User: The target is an XRE family transcriptional regulator from Morganellaceae.

Target sequence: MQSSDRLRIEREKLGLTQIEIAKTCGVSYRTYCDYEAGKTEPKASFFAQLDEMGADVLFILTGQYSAKSNISVEEQKLIENYRAMSEESRLNMQAVGNVFAQSTSGKRIKNG

Starting antibody Fv, numbered sequentially along each chain: VH: QVQLVQSGAEVKKPGSSVKVSCKASGGSFSTYETHWVRQAPGQGLEWMGEISLVDDRIDYNQRFKGRVTITADESTSTAYMELSSLRSEDTAVYYCARADSLSGEPDVYIWGQGTLVTVSS VL: DIVMTQTPLSLSVTPGQPASISCRSSQSLQNSEGNSFLHWYLQKPGQSPQLLIYEASNRFSGVPDRFSGSGSGTDFTLKISRVEAEDVGVYYCMQSYDTPLTFGQGTKLEIK

Backbone model:
């Protein structure tokens, strides 16, 4: 999968046609179509505009989703709670988390 | 509403150069993409190149092998095409055409009136 | 370069009768959304070209509805349902998929 294919994927996630995204990003329709065809590569300013629109630019460039895209709703909630804690509470949560992770790695765990 | 007005007809000798101007007037000004197309007597249309101000880009048809130079002056709303090392085969009507690159309209939809360039010894 | 081939090169039509012009490209003109970068122009005697149809099937503003375009990929057709005297001239197809932009040879339409 080429970066041009990933560009198309991110455009479709945004719900935009090639004309619409070209207009928003300030490039001609033909220039944008060249990007998705892999004929030419976009300038850095084009990717900055995509990032502002909510596209995953890291995914487009590398094939790997940004950290924001790879975090589940459940994981996001944990991160938000952790960040809201005092420094002391964060250290305690780290210690508890390490204990639970070591406990599960050492034996099989039943669902529930 | 938008009109493209080209410079007048020219008669040139082989080996010389010609510079044709294309001024946009009327409506909202922008020469975001200006194309140059020529037509030899009794012949079809041949694309020479384009300048895109929105993309900061100039493309040439390699058939002309560097004999064509396309420029634009935003302050006067004028695009230019210069063809050097003229040959008798360069006798043609030269058109400029404009495309609004940000509207999603077709690349070439408004044409100038044409400029006849005659190359004879 | 993408070669554009028009047929027929000349057409003589009785007023009120239909006309059909074919355009074939040496490679696909279709982008990833399925839009074809194929356009039709009319050059009336002594005039500059004027746009009739863009992107294979879209009538340009002010063009009579007797003109229609169809096709995709490499095969395209311009149809005139009822030819009128003002339709006389040379018809060109043009591709804007790739540079250099290229035109068909032209089809001269005359009235019998």
């Amino acid at each position: 999968m080429q970066s041009s294919d990933r560009l198309r994927i991110e455009r479709e996630k945004l719900g935009l046609t090639q004309i619409e995204i070209a207009k928003t990003c300030g490039v001609s329709y033909r220039t944008y179509c060249d990007y998705e065809a892999g004929k030419t590569e976009p300038k850095a300013s084009f990717f900055a505009q995509l990032d502002e629109m909510g596209a995953d630019v890291l995914f487009i460039l590398t094939g790997q989703y940004s950290a924001k895209s790879n975090i589940s709703v459940e994981e996001q909630k944990l991160i938000e709670n952790y960040r809201a804690m005092s420094e002391e509470s964060r250290l305690n949560m780290q210690a508890v988390g390490n204990v639970f992770a070591q406990s599960t790695s050492g034996k099989r765990i039943k669902n529930g | 509403q938008v009109q493209l007005v080209q410079s007048g007809a020219e008669v040139k000798k082989p080996g010389s150069s010609v510079k044709v101007s294309c001024k946009a007037s009327g409506g909202s000004f922008s020469t975001y993409e200006t194309h140059w197309v020529r037509q030899a007597p009794g012949q079809g249309l041949e694309w020479m190149g384009e300048i895109s101000l929105v993309d900061d880009r100039i493309d040439y048809n390699q058939r002309f092998k560097g004999r064509v130079t396309i420029t634009a002056d935003e302050s006067t709303s004028t695009a230019y095409m210069e063809l050097s090392s003229l040959r008798s085969e360069d006798t043609a009507v030269y058109y400029c055409a404009r495309a609004d690159s940000l509207s999603g309209e077709p690349d070439v939809y408004i044409w100038g009136q044409g400029t006849l360039v005659t190359v004879s010894s | 370069d993408i070669v554009m081939t028009q047929t027929p090169l000349s057409l003589s039509v009785t007023p009120g009768q239909p006309a059909s012009i074919s355009c074939r490209s040496s490679q696909s003109l279709q982008n990833s959304e399925g839009n074809s970068f194929l356009h039709w122009y009319l050059q009336k005697p002594g005039q500059s070209p004027q746009l009739l149809i863009y992107e294979a099937s879209n009538r340009f503003s002010g063009v009579p509805d007797r003109f229609s375009g169809s096709g995709s990929g490499t095969d395209f057709t311009l149809k005139i349902s009822r030819v009128e005297a003002e339709d006389v001239g040379v018809y060109y197809c043009m591709q804007s998929y790739d540079t250099p932009l290229t035109f068909g040879q032209g089809t001269k339409l005359e009235i019998k």

Model: All structures and outcomes here come from comparing computed models of the interface, not from measurements.

User: Quick sanity check on light Y97W: gain, loss, or wash?

Model: A predicted gain, so this variant becomes the baseline. Light Tyr97 rests against target Lys39 and hydrogen-bonds to it through its backbone. Tryptophan keeps both interactions and also reaches target Ala37, suggesting that the larger ring covers this patch more fully.

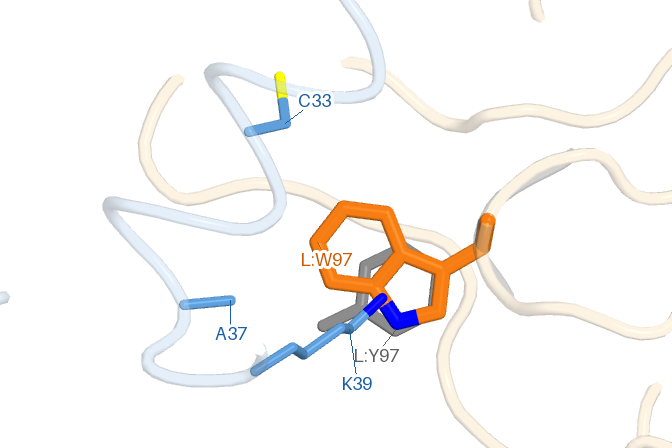
Light Y97W, with the old side chain in gray, the new one in orange, and target Cys33, Ala37 and Lys39 in blue. Dashes in these pictures mark polar contacts in a single prediction; the text follows the consensus of the predictions, so the two can differ.

User: Does the variant with light S32Q and E33W bind more tightly than the baseline?

Model: No, it is predicted to bind far less tightly. Light Ser32 hydrogen-bonds to target Gln18, while light Glu33 forms a salt bridge with target Arg11 and bonds to the Gln18 backbone. The variant cannot be placed reliably, so blaming the lost charge or added bulk is only an inference.

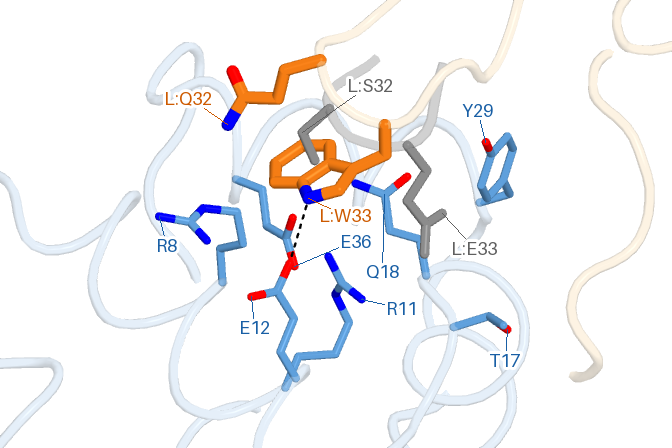
Light S32Q and E33W with target Arg11, Thr17 and Gln18.

User: If the heavy D107G variant were made, would it lose grip?

Model: No, its modelled grip stays about the same, and the baseline stands. Heavy Asp107 only grazes target Arg30, so there is probably little to lose when glycine makes no lasting contact. Elsewhere, heavy Asp59 gains a salt bridge to that arginine, while heavy Asp55 loses a backbone hydrogen bond to target Lys43.

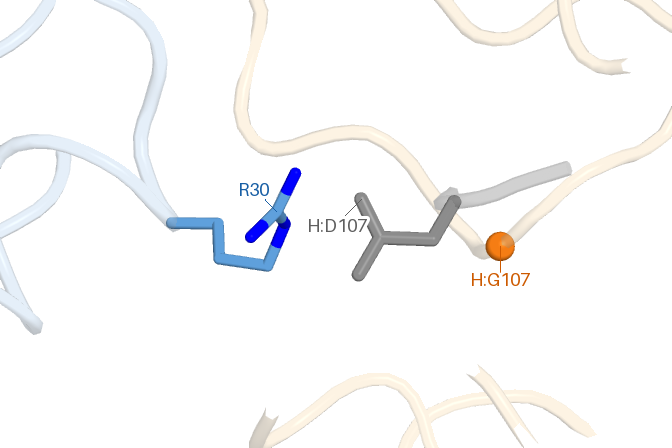
Heavy D107G with target Arg30.

User: True or false: light E55M with L101D would boost affinity.

Model: False; predicted affinity stays level, and neither mutation is kept. Both original residues only brush the target. Light Met55 now lies against target Tyr29, and light Asp101 forms a salt bridge with target Arg30. These look favorable, so the contacts don't explain the flat result.

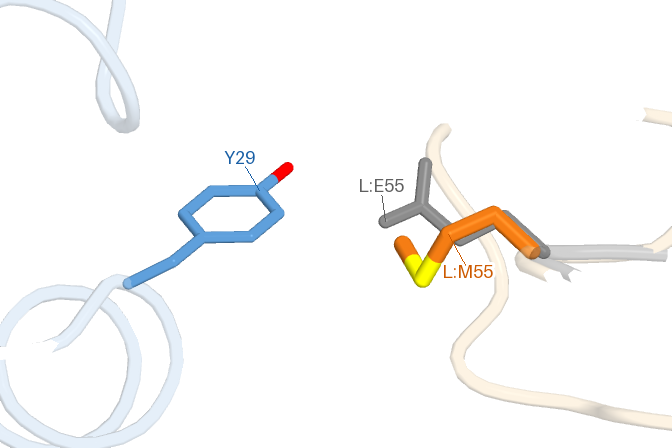
Light E55M with target Tyr29.

User: Evaluate heavy V54Q against the baseline.

Model: It is expected to match the baseline, so valine stays. Heavy Val54 skims target Gly26, whereas glutamine hydrogen-bonds to that residue's backbone and also meets target Val27. The cost of stripping water from the amide may cancel the benefit.

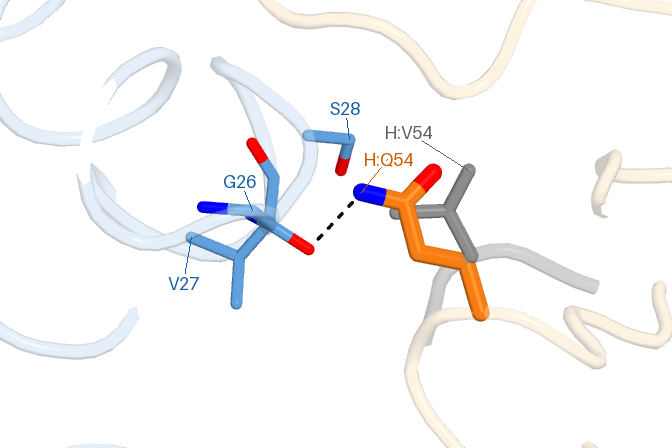
Heavy V54Q with target Gly26, Val27 and Ser28.

User: Tell me if heavy S28T with D55L compromises binding.

Model: No, predicted binding is about unchanged, and the baseline remains. Heavy position 28 has no stable contact either way. Heavy Asp55 hydrogen-bonds to target Ser28, Thr31 and Lys43, while leucine instead nestles against target Thr31, Tyr35 and Thr40. Polar bonds seem to be traded evenly for packing, though neighboring contacts shift too.

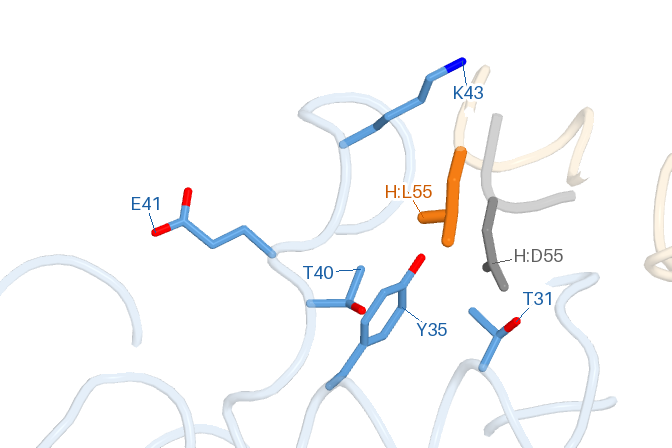
Heavy D55L with target Thr31, Tyr35 and Thr40, the old binder laid onto the new pose.

User: Is light S32V a gain, a loss, or a wash?

Model: A wash in the predictions, and it is not kept. Light Ser32's hydrogen bond to target Gln18 gives way to valine packing against target Arg8. Light Asn31 picks up a bond to that glutamine, which may compensate.

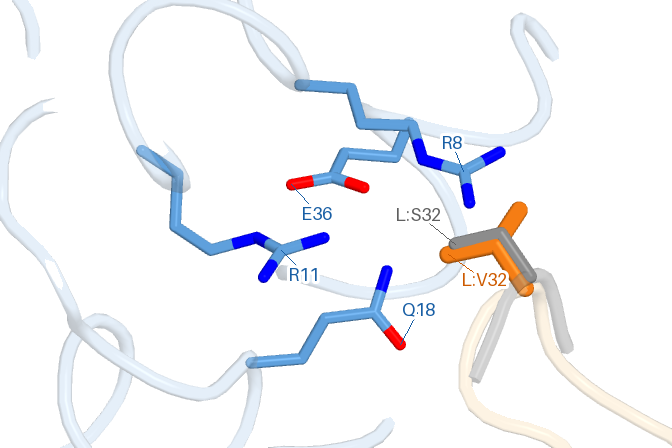
Light S32V with target Arg8 and Gln18.

User: Does heavy D55S with light E33Q bind more tightly than the baseline?

Model: No, computed binding is far weaker. Heavy Asp55 normally bonds to target Ser28 and Thr31, and light Glu33 pairs with target Arg11. The variant has no trustworthy pose to compare, but neutral glutamine cannot form that salt bridge. Both variants replacing light Glu33 fare badly, which points to its charge, although neither isolates it.

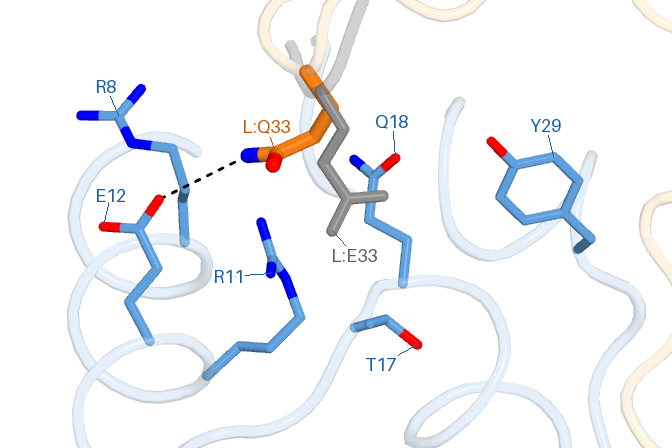
Light E33Q with target Arg11, Thr17 and Gln18.

User: With heavy H35I and D55A, would the antibody lose grip?

Model: No, its grip is predicted to tighten, and both mutations join light Y97W in the baseline. Heavy position 35 only brushes target Arg30 before and after. Heavy Ala55 gives up the aspartate's hydrogen bonds and hardly reaches the target.

Elsewhere, heavy Thr31 and Tyr32 settle against target Val27 and Ser28, and heavy Tyr109 hydrogen-bonds to target Arg30, while heavy Asp56, Ser101 and Leu102 lose contacts. The heavy loops may be seating better, but neither mutation can be credited alone.

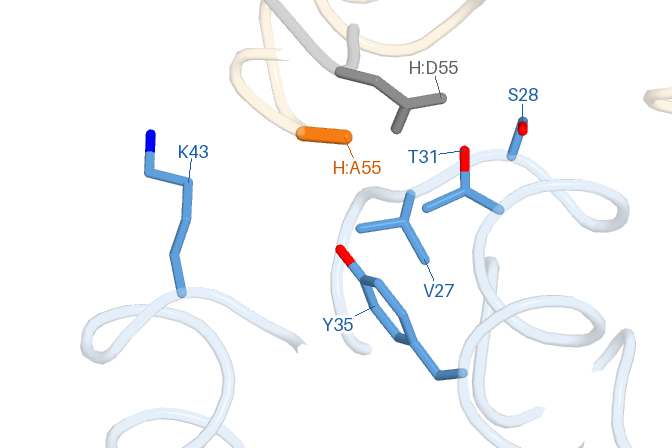
Heavy D55A with target Ser28, Thr31, Tyr35 and Lys43.

User: True or false: heavy Y109L with light W97F would raise affinity.

Model: False; predicted affinity goes down, so the baseline holds. Leucine lacks the hydroxyl of heavy Tyr109 and loses the bond to target Arg30. Light Phe97 retains the backbone bond to target Lys39, but not tryptophan's packing against that residue and target Ala37. Either loss could be responsible.

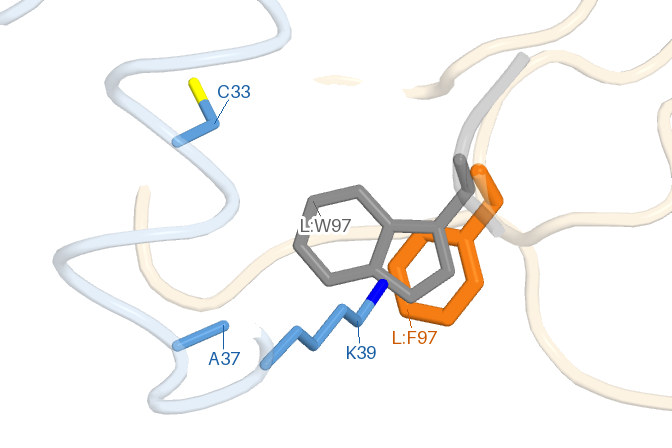
Light W97F with target Cys33, Ala37 and Lys39.

User: How does heavy Y32N with E33Q compare with the baseline?

Model: It is expected to underperform by a wide margin. Heavy Tyr32 leans on target Ser28, a contact asparagine doesn't maintain. Heavy Glu33 hydrogen-bonds to that serine and forms a salt bridge with target Arg30, while glutamine merely grazes both. Removing a ring and a charge together plausibly unseats this loop.

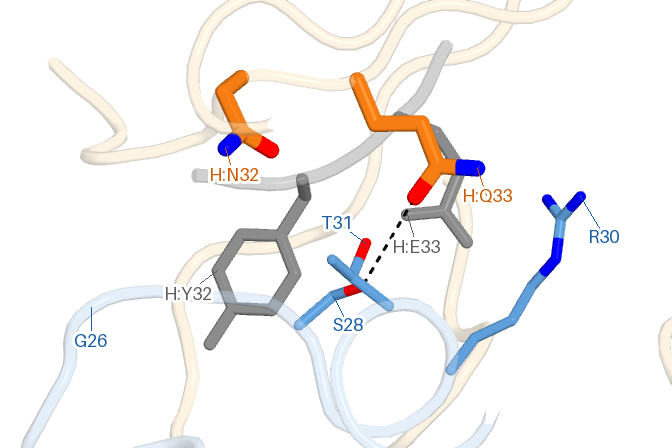
Heavy Y32N and E33Q with target Ser28, Arg30 and Thr31.

User: Tell me whether heavy V54Y with light T99S compromises binding.

Model: Yes, predicted binding suffers severely. In this baseline, heavy Val54 sits against target Val27. Tyrosine keeps that contact and adds target Lys43, Phe46 and Gln49, while light Ser99 hydrogen-bonds to target Arg30, which threonine only skims. However, heavy Thr31 and Tyr32 lose their packing, which may outweigh the additions.

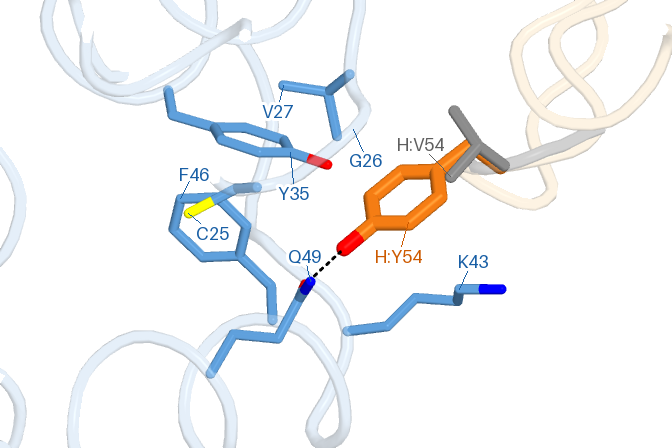
Heavy V54Y with target Val27, Lys43, Phe46 and Gln49.

User: Quick check on heavy T31N with Y32S: gain, loss, or wash?

Model: A large predicted loss. Heavy Thr31 and Tyr32 cover target Val27 and Ser28, but the asparagine just brushes target Gly26 and the serine finds no steady partner. Heavy Ser101 takes over the vacated patch, apparently without making up the difference, and light Trp97 also loses its packing.

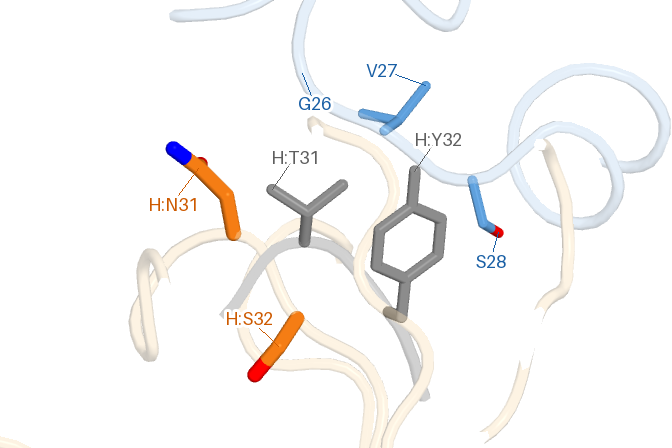
Heavy T31N and Y32S with target Gly26, Val27 and Ser28.

User: Does heavy Y109I with light T99S give tighter binding than the baseline?

Model: No, modelled binding is much weaker. Heavy Tyr109's bond to target Arg30 disappears, as does light Thr99's faint touch there, and neither replacement engages the target consistently. Heavy Thr31 and Tyr32 lose their packing too. Both aliphatic replacements of heavy Tyr109 accompany a decline, suggesting that the tyrosine matters, though each comes with another mutation.

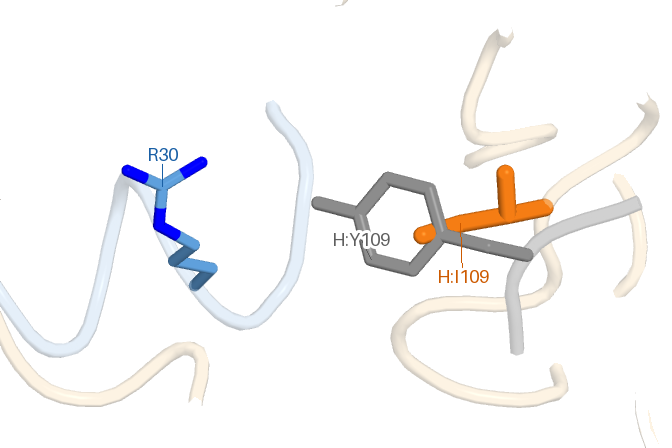
Heavy Y109I with target Arg30.

User: Would a variant with heavy E50W and light L101E lose grip?

Model: Yes, its grip is predicted to loosen greatly. Heavy Glu50's salt bridge to target Arg30 becomes tryptophan packing, while light Glu101 keeps leucine's contact with that arginine and adds a salt bridge. Relocating the charge seems not to be an even swap. The bulky ring may displace its neighbors, since heavy Thr31, Tyr32 and Tyr109 all lose contacts.

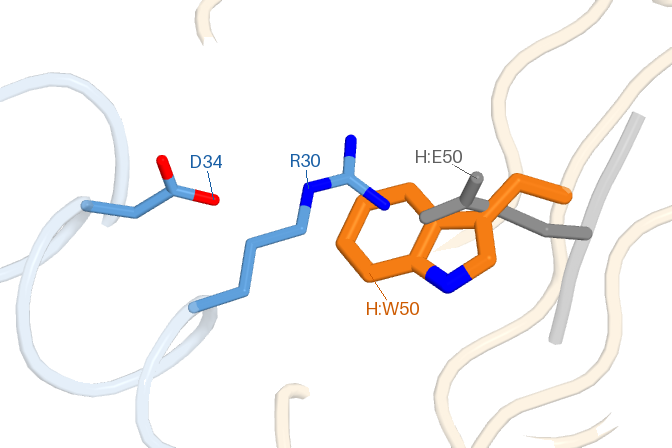
Heavy E50W with target Arg30 and Asp34.

User: True or false: heavy V54W with D107I would boost affinity.

Model: False; computed affinity falls sharply. The antibody adopts a different pose, in which heavy Trp54 meets target Ala37 and Lys39 instead of valine's partner, target Val27. Heavy Ile107 loses the aspartate's glancing contact with target Tyr29 and Arg30. A large ring at heavy position 54 may fit the original pose poorly, but the isoleucine could also contribute.

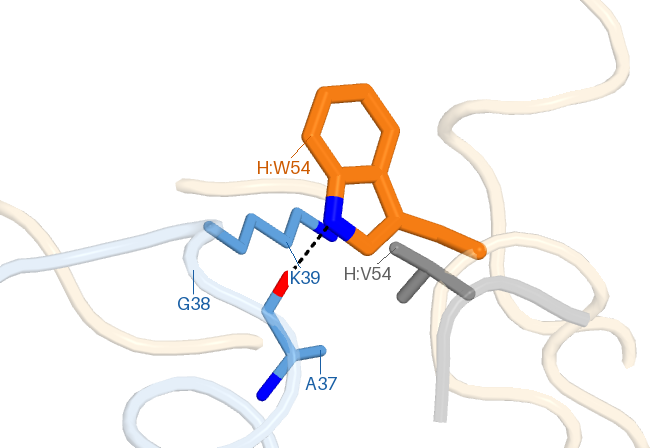
Heavy V54W with target Ala37, Gly38 and Lys39, the old binder laid onto the new pose.

User: Evaluate heavy I35F with A55L against the baseline.

Model: It is predicted to underperform and is not kept. Heavy Phe35 loses isoleucine's slight contact with target Arg30. Heavy Leu55 fits against target Thr31, Tyr35 and Thr40 more fully than alanine, yet heavy Tyr109 loses its bond to target Arg30 and light Trp97 leaves target Ala37. Added bulk at either mutated position may undo the seating reached with isoleucine and alanine.

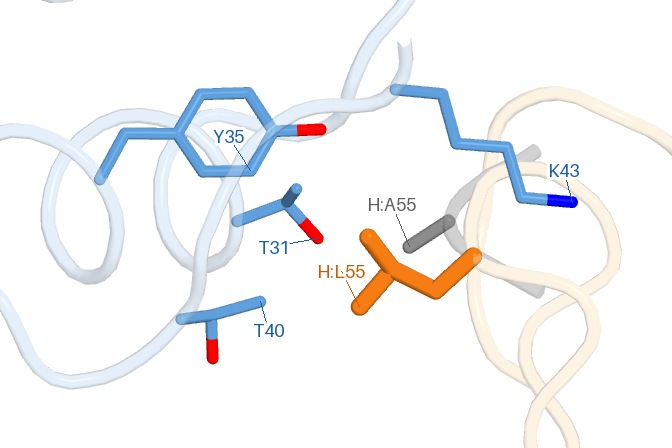
Heavy A55L with target Thr31, Tyr35, Thr40 and Lys43.

User: Which design comes out best overall?

Model: The one carrying light Y97W with heavy H35I and D55A. It is predicted to bind far better than the starting antibody, with moderate confidence in the modelled interface.

Its sequence: VH: QVQLVQSGAEVKKPGSSVKVSCKASGGSFSTYETIWVRQAPGQGLEWMGEISLVADRIDYNQRFKGRVTITADESTSTAYMELSSLRSEDTAVYYCARADSLSGEPDVYIWGQGTLVTVSS VL: DIVMTQTPLSLSVTPGQPASISCRSSQSLQNSEGNSFLHWYLQKPGQSPQLLIYEASNRFSGVPDRFSGSGSGTDFTLKISRVEAEDVGVYYCMQSWDTPLTFGQGTKLEIK

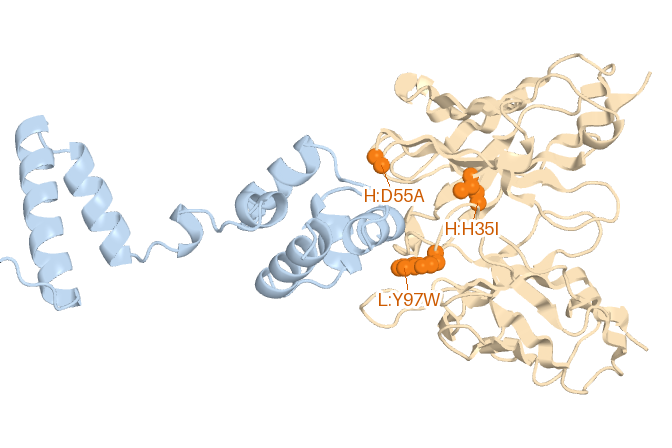
The whole final complex, with the target in pale blue, the binder in pale orange, and side chains that differ from the start as orange spheres.

User: What does this target want from a binder?

Model: The predictions favor well-placed acids facing its arginines: light Glu33 for target Arg11, and heavy Glu33 and Glu50 for target Arg30, supported by a hydrogen bond from heavy Tyr109. They also favor close packing, with heavy Thr31 and Val54 on target Val27, the ring of heavy Tyr32 on target Ser28, and a broad aromatic, light Trp97, across target Ala37 and Lys39. That tryptophan is the only gain traced to a single mutation. Light Asn31, Asn35 and Phe37 surround target Tyr29, though no variant tests them.

At heavy positions 35 and 55, the preferred pairing is isoleucine with a small alanine. The predictions argue against removing those key acids, replacing heavy Tyr32 or Tyr109, or putting large rings at heavy positions 50 and 54, although these warnings all rest on paired mutations. Extra contacts alone are not enough: the favored design keeps both chains seated together.